A tryptophan, next to a proline on a strand rich in aromatic rings, is the landmark of this site on a bacterial (S)-ureidoglycine aminohydrolase cupin domain-containing protein. The binder is a nanobody of 118 residues, numbered sequentially rather than by an antibody scheme.

Target: MAISVTSACPQSTINELGIRQWPIWTCEASTFPWTYAEQETCLLLEGEVTVKPEGGKPVRFGAGDLVVFPAGMSCIWEVHQAVRKHYRFG

Starting nanobody: EVQLVESGGGLVQPGGSLTLSCAASGFTSRSYVDAWYRQAPGKKRELVAAITSNGIKFYMDSVKGRFTISRDNAKNSVYLQMNSLRAEDTAVYYCARAVPGGRLSFSWGQGTLVTVSS

In silico complex, binder last:
């Protein structure tokens, strides 16, 4: 199970998936643990983040990136710059 | 809503040990993370250790090898065993539970003071 990053997600993909209608999540710079019961897909509008999965290598991503977090993953989020993102579970 | 109540703080000499406890009630989510944070005077609250709902444990480097987090699911309680305490571990320790939502949402306890001083 691996984190997937699409750098500079194309506008056509944003339109096709209807991402702008997904709810918004915000988070200030911080470090916190997380666990995923279900897959999350998100598009970062603002921010810079490193996520370190348990047993895996850190993954860095930022504004403009579409990121998919697999179900069953536990990790540490390190938010370097405040995040604003659209997100959807499932 | 989750309600969290910490206990076990106190005054201890350097090199000593303490066990912190956190009793949780009112839980409704399948996926969550329990964590201990601490806040020393004049500093930001910082993550110390965490345990996920499926039992995965994380420790910050400053406490690895000295602190152990554990959970008793039957009692809905989380523990932090703190060994080899140092003056720099002096802080108010907070139990927190993070649950899924549109914003990062932590439920926090009231805090329990740990003072490490000779």

That tryptophan is target W34. At the start, the nanobody's CDR3 loop lies against it and target W25 and F32, while CDR2 reaches target P33, T35, E54 and S74 to I76. All structures and binding effects here are computed predictions, not experimental measurements. Each mutant is made from, and compared with, the best design so far, called the reference.

## Mutant 1

What does F58D do in CDR2? It lowers predicted affinity. The phenylalanine lies against target E54, S74, C75 and I76, whereas the mutant cannot be placed reliably. Aspartate probably gives up nonpolar contact while bringing a negative charge near target E54.

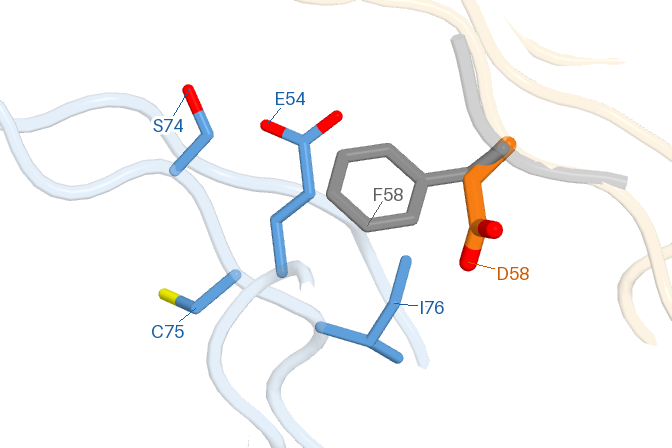
F58D is shown with the old side chain gray, the new one orange, and target E54, S74, C75 and I76 blue. Throughout, dashed lines are the polar contacts of just the one model drawn; some don't hold up in repeat predictions, and the text doesn't count them.

## Mutant 2

How do A50H, G101E and L104M fare together? The mutant ranks worse. In the reference, A50 rests on target P33, G101 grazes target W25, and L104 meets target W25, F32 and W34. The model finds no dependable arrangement afterward, and no single change can be blamed.

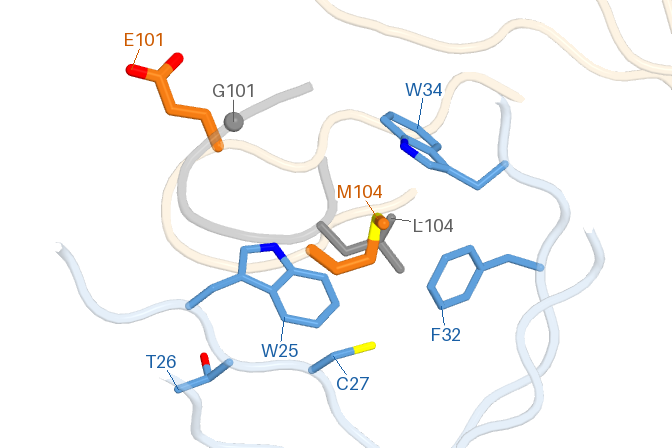
L104M and G101E appear with target W25, F32 and W34.

## Mutant 3

What follows from L104P in CDR3? Predicted binding is stronger, and this becomes the reference. Proline touches target W25, F32 and W34 just as leucine does, so the contacts do not explain the gain. Its ring may steady the loop while still offering the aromatics a nonpolar face.

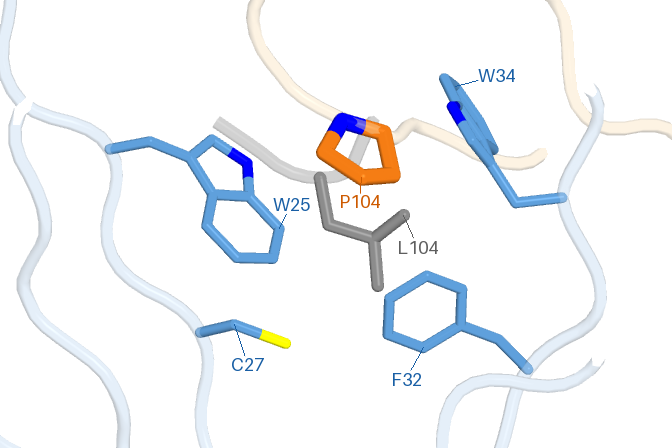
L104P is drawn beside target W25, C27, F32 and W34.

## Mutant 4

Does P100M, also in CDR3, help or hurt? By the model, it leaves the nanobody less likely to bind. Methionine keeps proline's contact with target W34 and adds target T35. The longer reach may not repay the cost of ordering a flexible side chain.

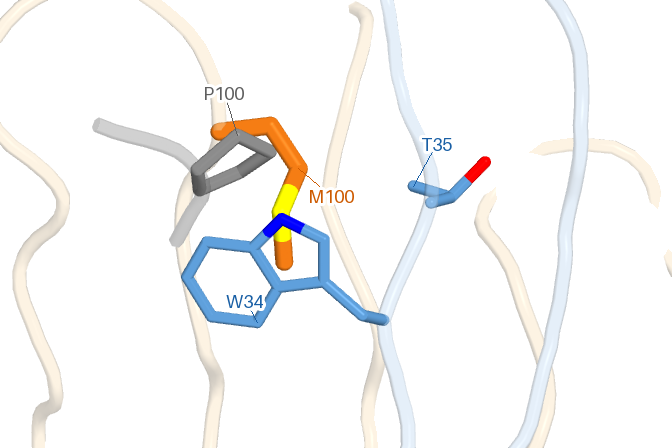
P100M is shown with target W34 and T35.

## Mutant 5

How does I56F in CDR2 compare? It ranks worse. Isoleucine sits against target E54 and S74, and with phenylalanine the nanobody's position becomes uncertain. A broad, rigid ring may fit poorly at this polar edge.

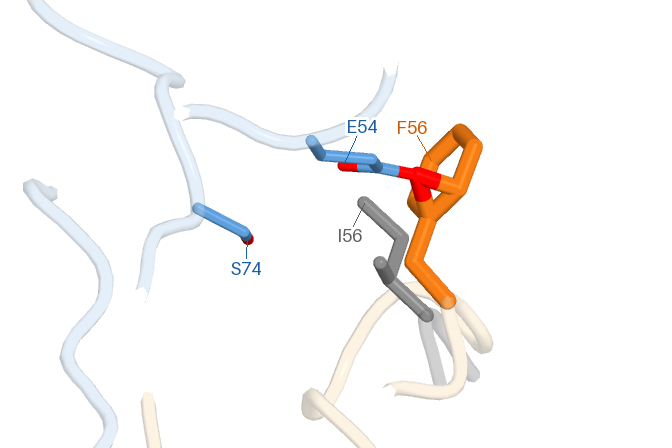
I56F appears beside target E54 and S74.

## Mutant 6

What is the effect of R103I in CDR3? Predicted affinity is about the same, and the reference stands. Both side chains lean on target W25, suggesting that this contact does not need arginine's charge.

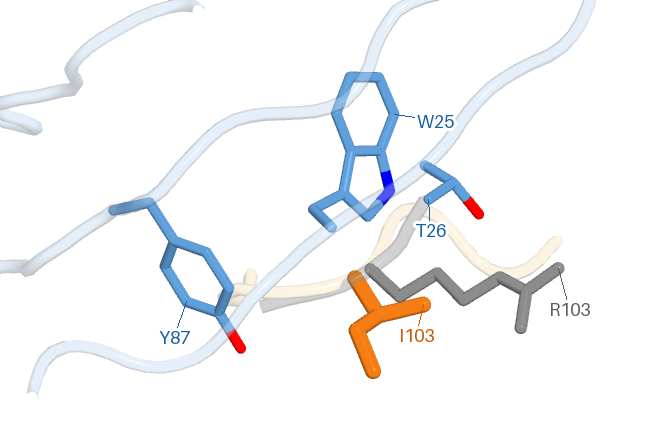
R103I is drawn with target W25, T26 and Y87.

## Mutant 7

What happens when A35T, F58Y and R103S are combined? Predicted binding is far weaker. Beforehand, the nanobody's A35 skims target P33, F58 covers the patch around target I76, and R103 meets target W25. The mutant has no trustworthy placement. The hydroxyls added at 35 and 58 could be awkward to bury, but the changes are not tested separately.

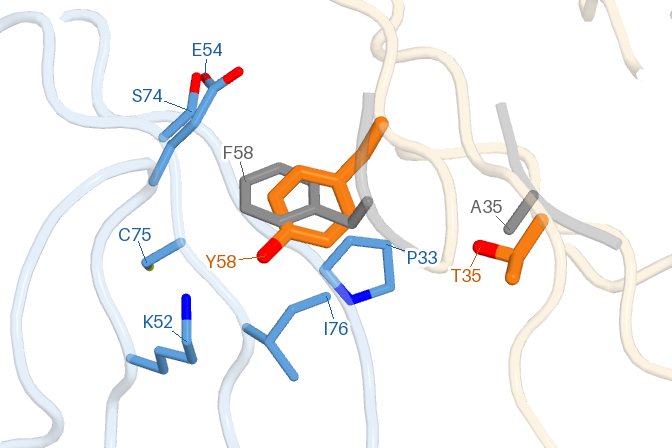
F58Y and A35T are shown with target P33, E54, C75 and I76.

## Mutant 8

Where does a mutant with F58L, P100Q and P104L rank? It ranks better and becomes the reference, with the original leucine back at 104. L58 keeps target E54, C75 and I76 but leaves S74. Q100 holds target W34 and adds a hydrogen bond to the backbone of target T35. L104 retains target F32 and W34 without W25, and the nanobody's A98 loses target W34. The new hydrogen bond may help, though the credit belongs to the set.

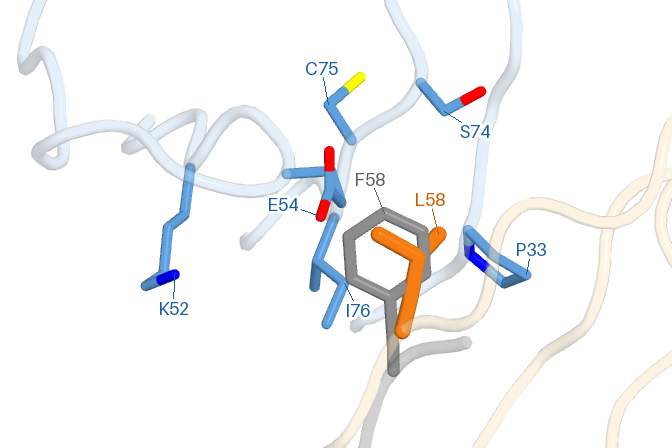
F58L appears among target P33, E54, S74, C75 and I76.

## Mutant 9

How does the model respond to A50L in CDR2? It finds the mutant much less likely to bind. Alanine's methyl group sits on target P33, and with leucine no convincing complex forms. There is probably room here for only a small side chain.

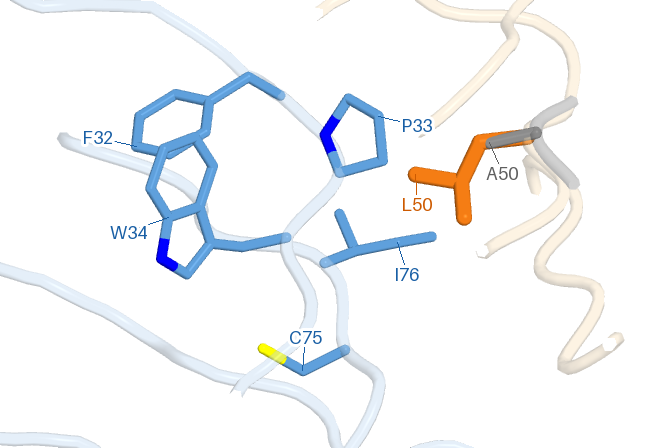
A50L is laid onto the reference pose, near target F32, P33 and W34.

## Mutant 10

What does L104N do? Predicted affinity is far lower. Leucine lies against target F32 and W34, while the asparagine mutant cannot be positioned with confidence. The side chains are similar in size, so the likely problem is a polar amide facing nonpolar rings.

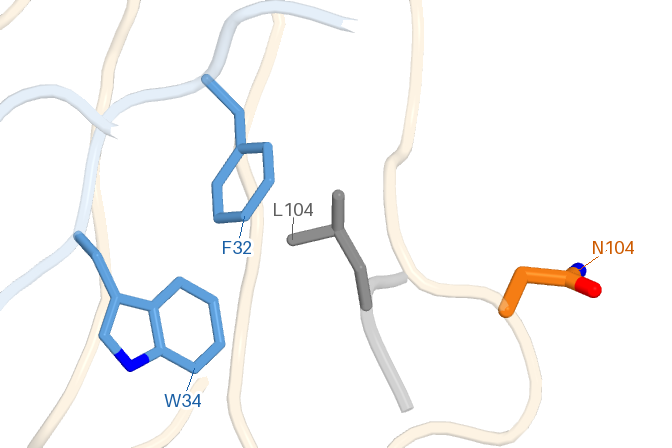
L104N is overlaid on the reference pose beside target F32 and W34.

## Mutant 11

How does K57M in CDR2 fare? The ranking hardly moves, and lysine stays. Either residue only brushes target E54, so the lysine apparently gains little from that opposite charge.

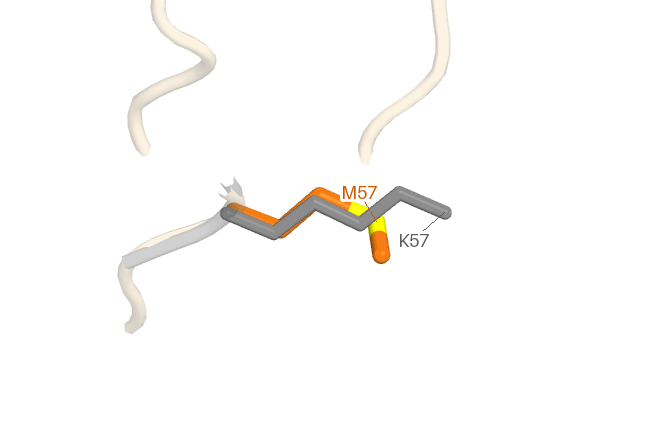
K57M is shown with no target residue near enough to draw.

## Mutant 12

What comes of A98I, at the base of CDR3? Predicted affinity is higher, and the change is carried forward. Alanine has no consistent partner in the reference, whereas isoleucine reaches target P33. The larger nonpolar side chain plausibly fills a gap beside the proline ring.

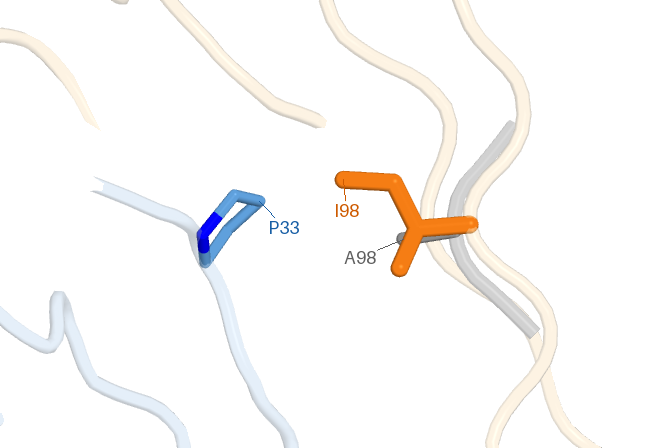
A98I is drawn next to target P33.

## Mutant 13

Does I56H help or hurt? Predicted binding is weaker. Histidine keeps target S74 and replaces isoleucine's packing against target E54 with a hydrogen bond. Elsewhere V33 gains target W34, but M60 loses target T31 and Q100 loses target T35. The new bond seems not to make up for the lost packing.

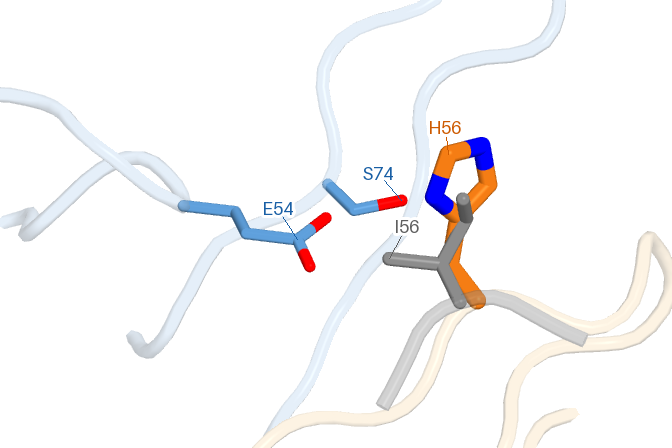
I56H appears with target E54 and S74.

## Mutant 14

How does L58V rank? It ranks far worse. Leucine spans target E54, C75 and I76, but valine reaches only I76, and the nanobody shifts. V33 gains target W34, Q100 gains target W25, and L104 forms a backbone-to-backbone hydrogen bond with target T26. Meanwhile L47 leaves target T31 and F32, and T52 leaves target T35. Valine appears too short to hold this side of the interface in place.

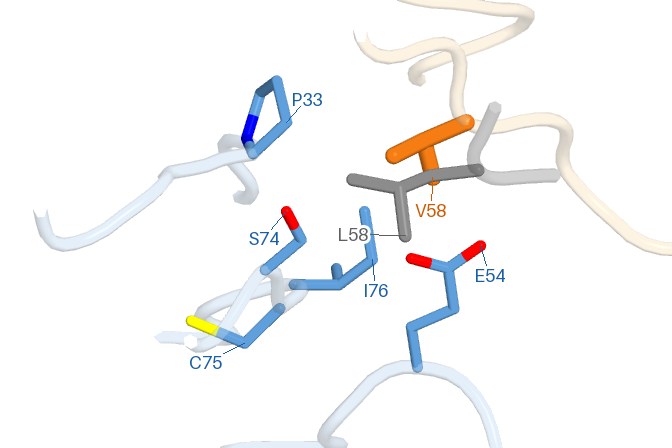
L58V is shown with target E54, C75 and I76.

## Mutant 15

What about L58H? The nanobody is far less likely to bind, by the model. Of leucine's partners, histidine retains just target I76. L47 also loses target F32 and I76, and T52 loses target T35. A polar ring is probably a poor match for this largely nonpolar patch.

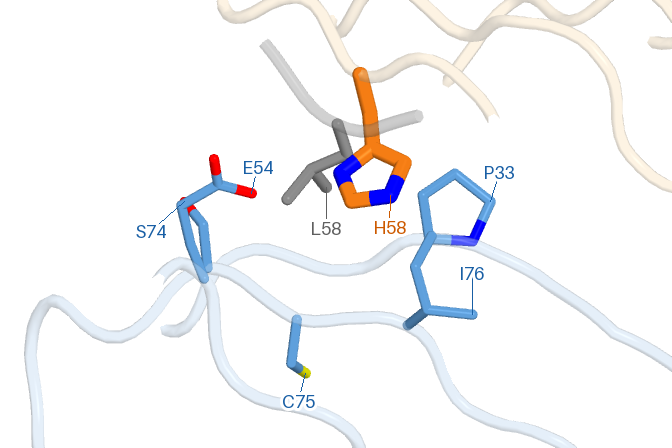
L58H is drawn beside target E54, C75 and I76.

## Mutant 16

What do L58P, I98N and G101D do together? Predicted binding is much weaker. In the reference, L58 covers the patch around target I76, I98 meets target P33, and G101 grazes target W34. No reliable complex emerges for the mutant. Proline may distort the strand and asparagine may spoil a nonpolar contact, but their effects cannot be separated from the aspartate's.

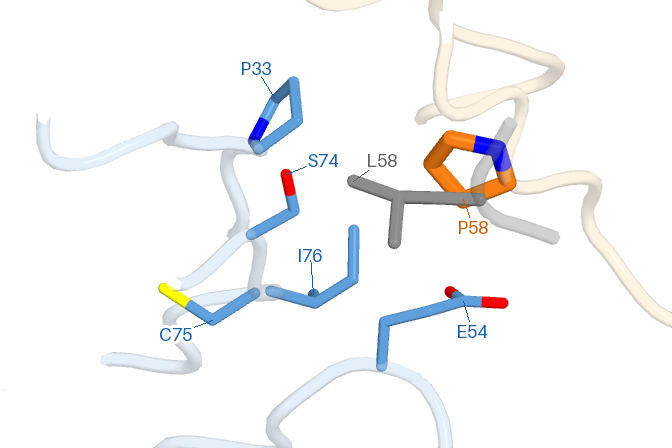
L58P appears with target P33, E54, C75 and I76.

## Mutant 17

How does L104W affect predicted affinity? It is lower. Tryptophan keeps leucine's partners, target F32 and W34, and adds target W25 and C27, while the backbone of G102 gains a hydrogen bond to target Y87. These contacts do not explain the loss, a reminder that a wider interface need not rank better.

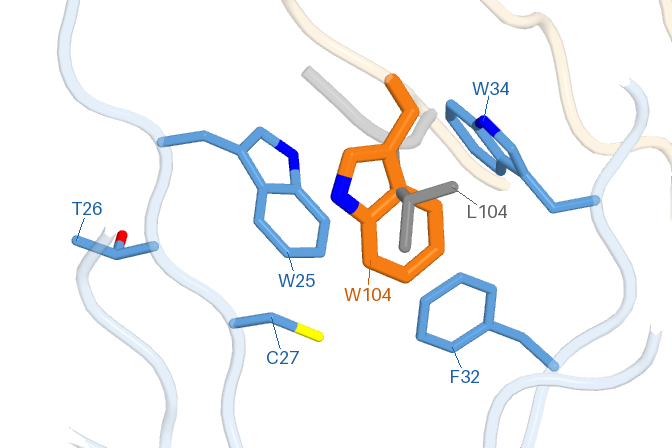
L104W is shown among target W25, C27, F32 and W34.

## Mutant 18

How does the combination of G101D, R103E and L104I compare? It ranks worse. Position 101 loses its light touch on target W34, position 103 still only skims target W25, and position 104 keeps target F32 but trades W34 for W25. Q100 gains a hydrogen bond to target W34 and loses target T35. Either the added negative charge or isoleucine's different branching could be responsible.

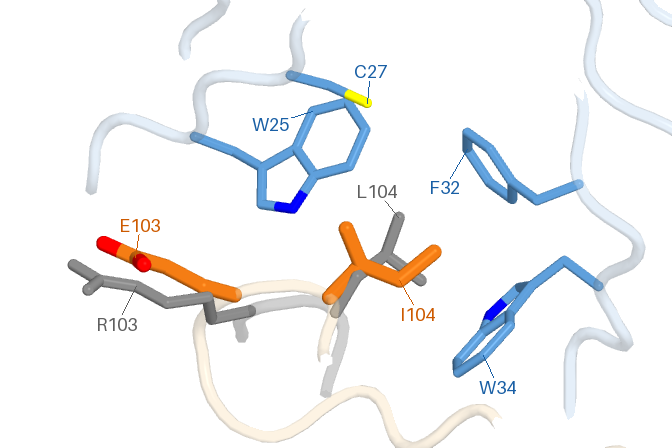
L104I and R103E are drawn with target W25, F32 and W34.

## Mutant 19

What results from T52D in CDR2? Predicted affinity is much lower. Threonine rests against target T35, which aspartate scarcely reaches, and the nanobody moves. V33 trades target P33 for W34, L47 loses target T31 and F32, I56 gains target T35, and Q100 gains target W25. A charged group is probably costly to bury where threonine fits.

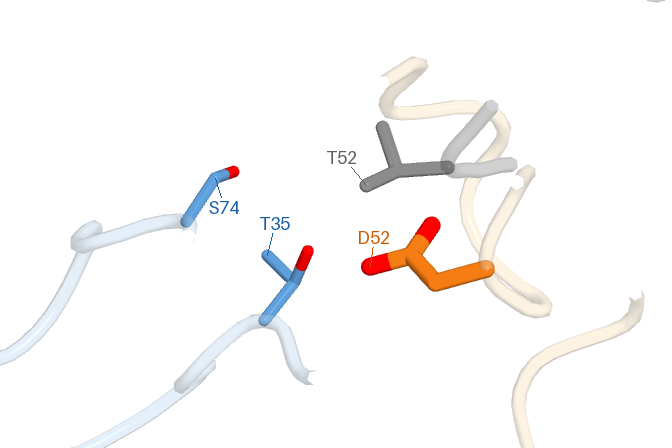
T52D appears beside target T35 and S74.

## What this target wants

The best design is mutant 12, which carries F58L, A98I and P100Q. It ranks far better than the start, and the model is moderately confident of its interface.

Final nanobody: EVQLVESGGGLVQPGGSLTLSCAASGFTSRSYVDAWYRQAPGKKRELVAAITSNGIKLYMDSVKGRFTISRDNAKNSVYLQMNSLRAEDTAVYYCARIVQGGRLSFSWGQGTLVTVSS

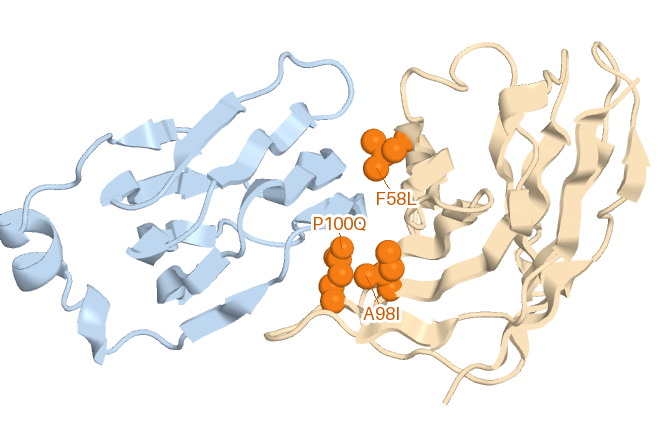
The whole final complex shows the target in pale blue and the nanobody in pale orange, with side chains that differ from the start as orange spheres.

The predictions favor a close, mostly nonpolar fit along the target strand from T31 to T35. The nanobody surrounds target P33 with V33, L47, a small alanine at 50 and a larger isoleucine at 98. Its framework Y37, never varied, hydrogen bonds to the backbone of target T31. Target F32 and W34 suit leucine or proline at nanobody position 104. Target T35 is met by threonine at 52 and glutamine at 100, the latter supported only as part of a combination. Toward target E54 and S74 to I76, the model favors isoleucine at 56 and a hydrophobic residue with enough reach, such as leucine, at 58.

The predictions argue against bulk at nanobody position 50, aspartate at 52, rings at 56, short or polar residues at 58, methionine at 100, and asparagine or tryptophan at 104. Positions 57 and 103 tolerate the single changes tried. Overall, the model prefers side chains that fit the available space to those that merely touch more of the target.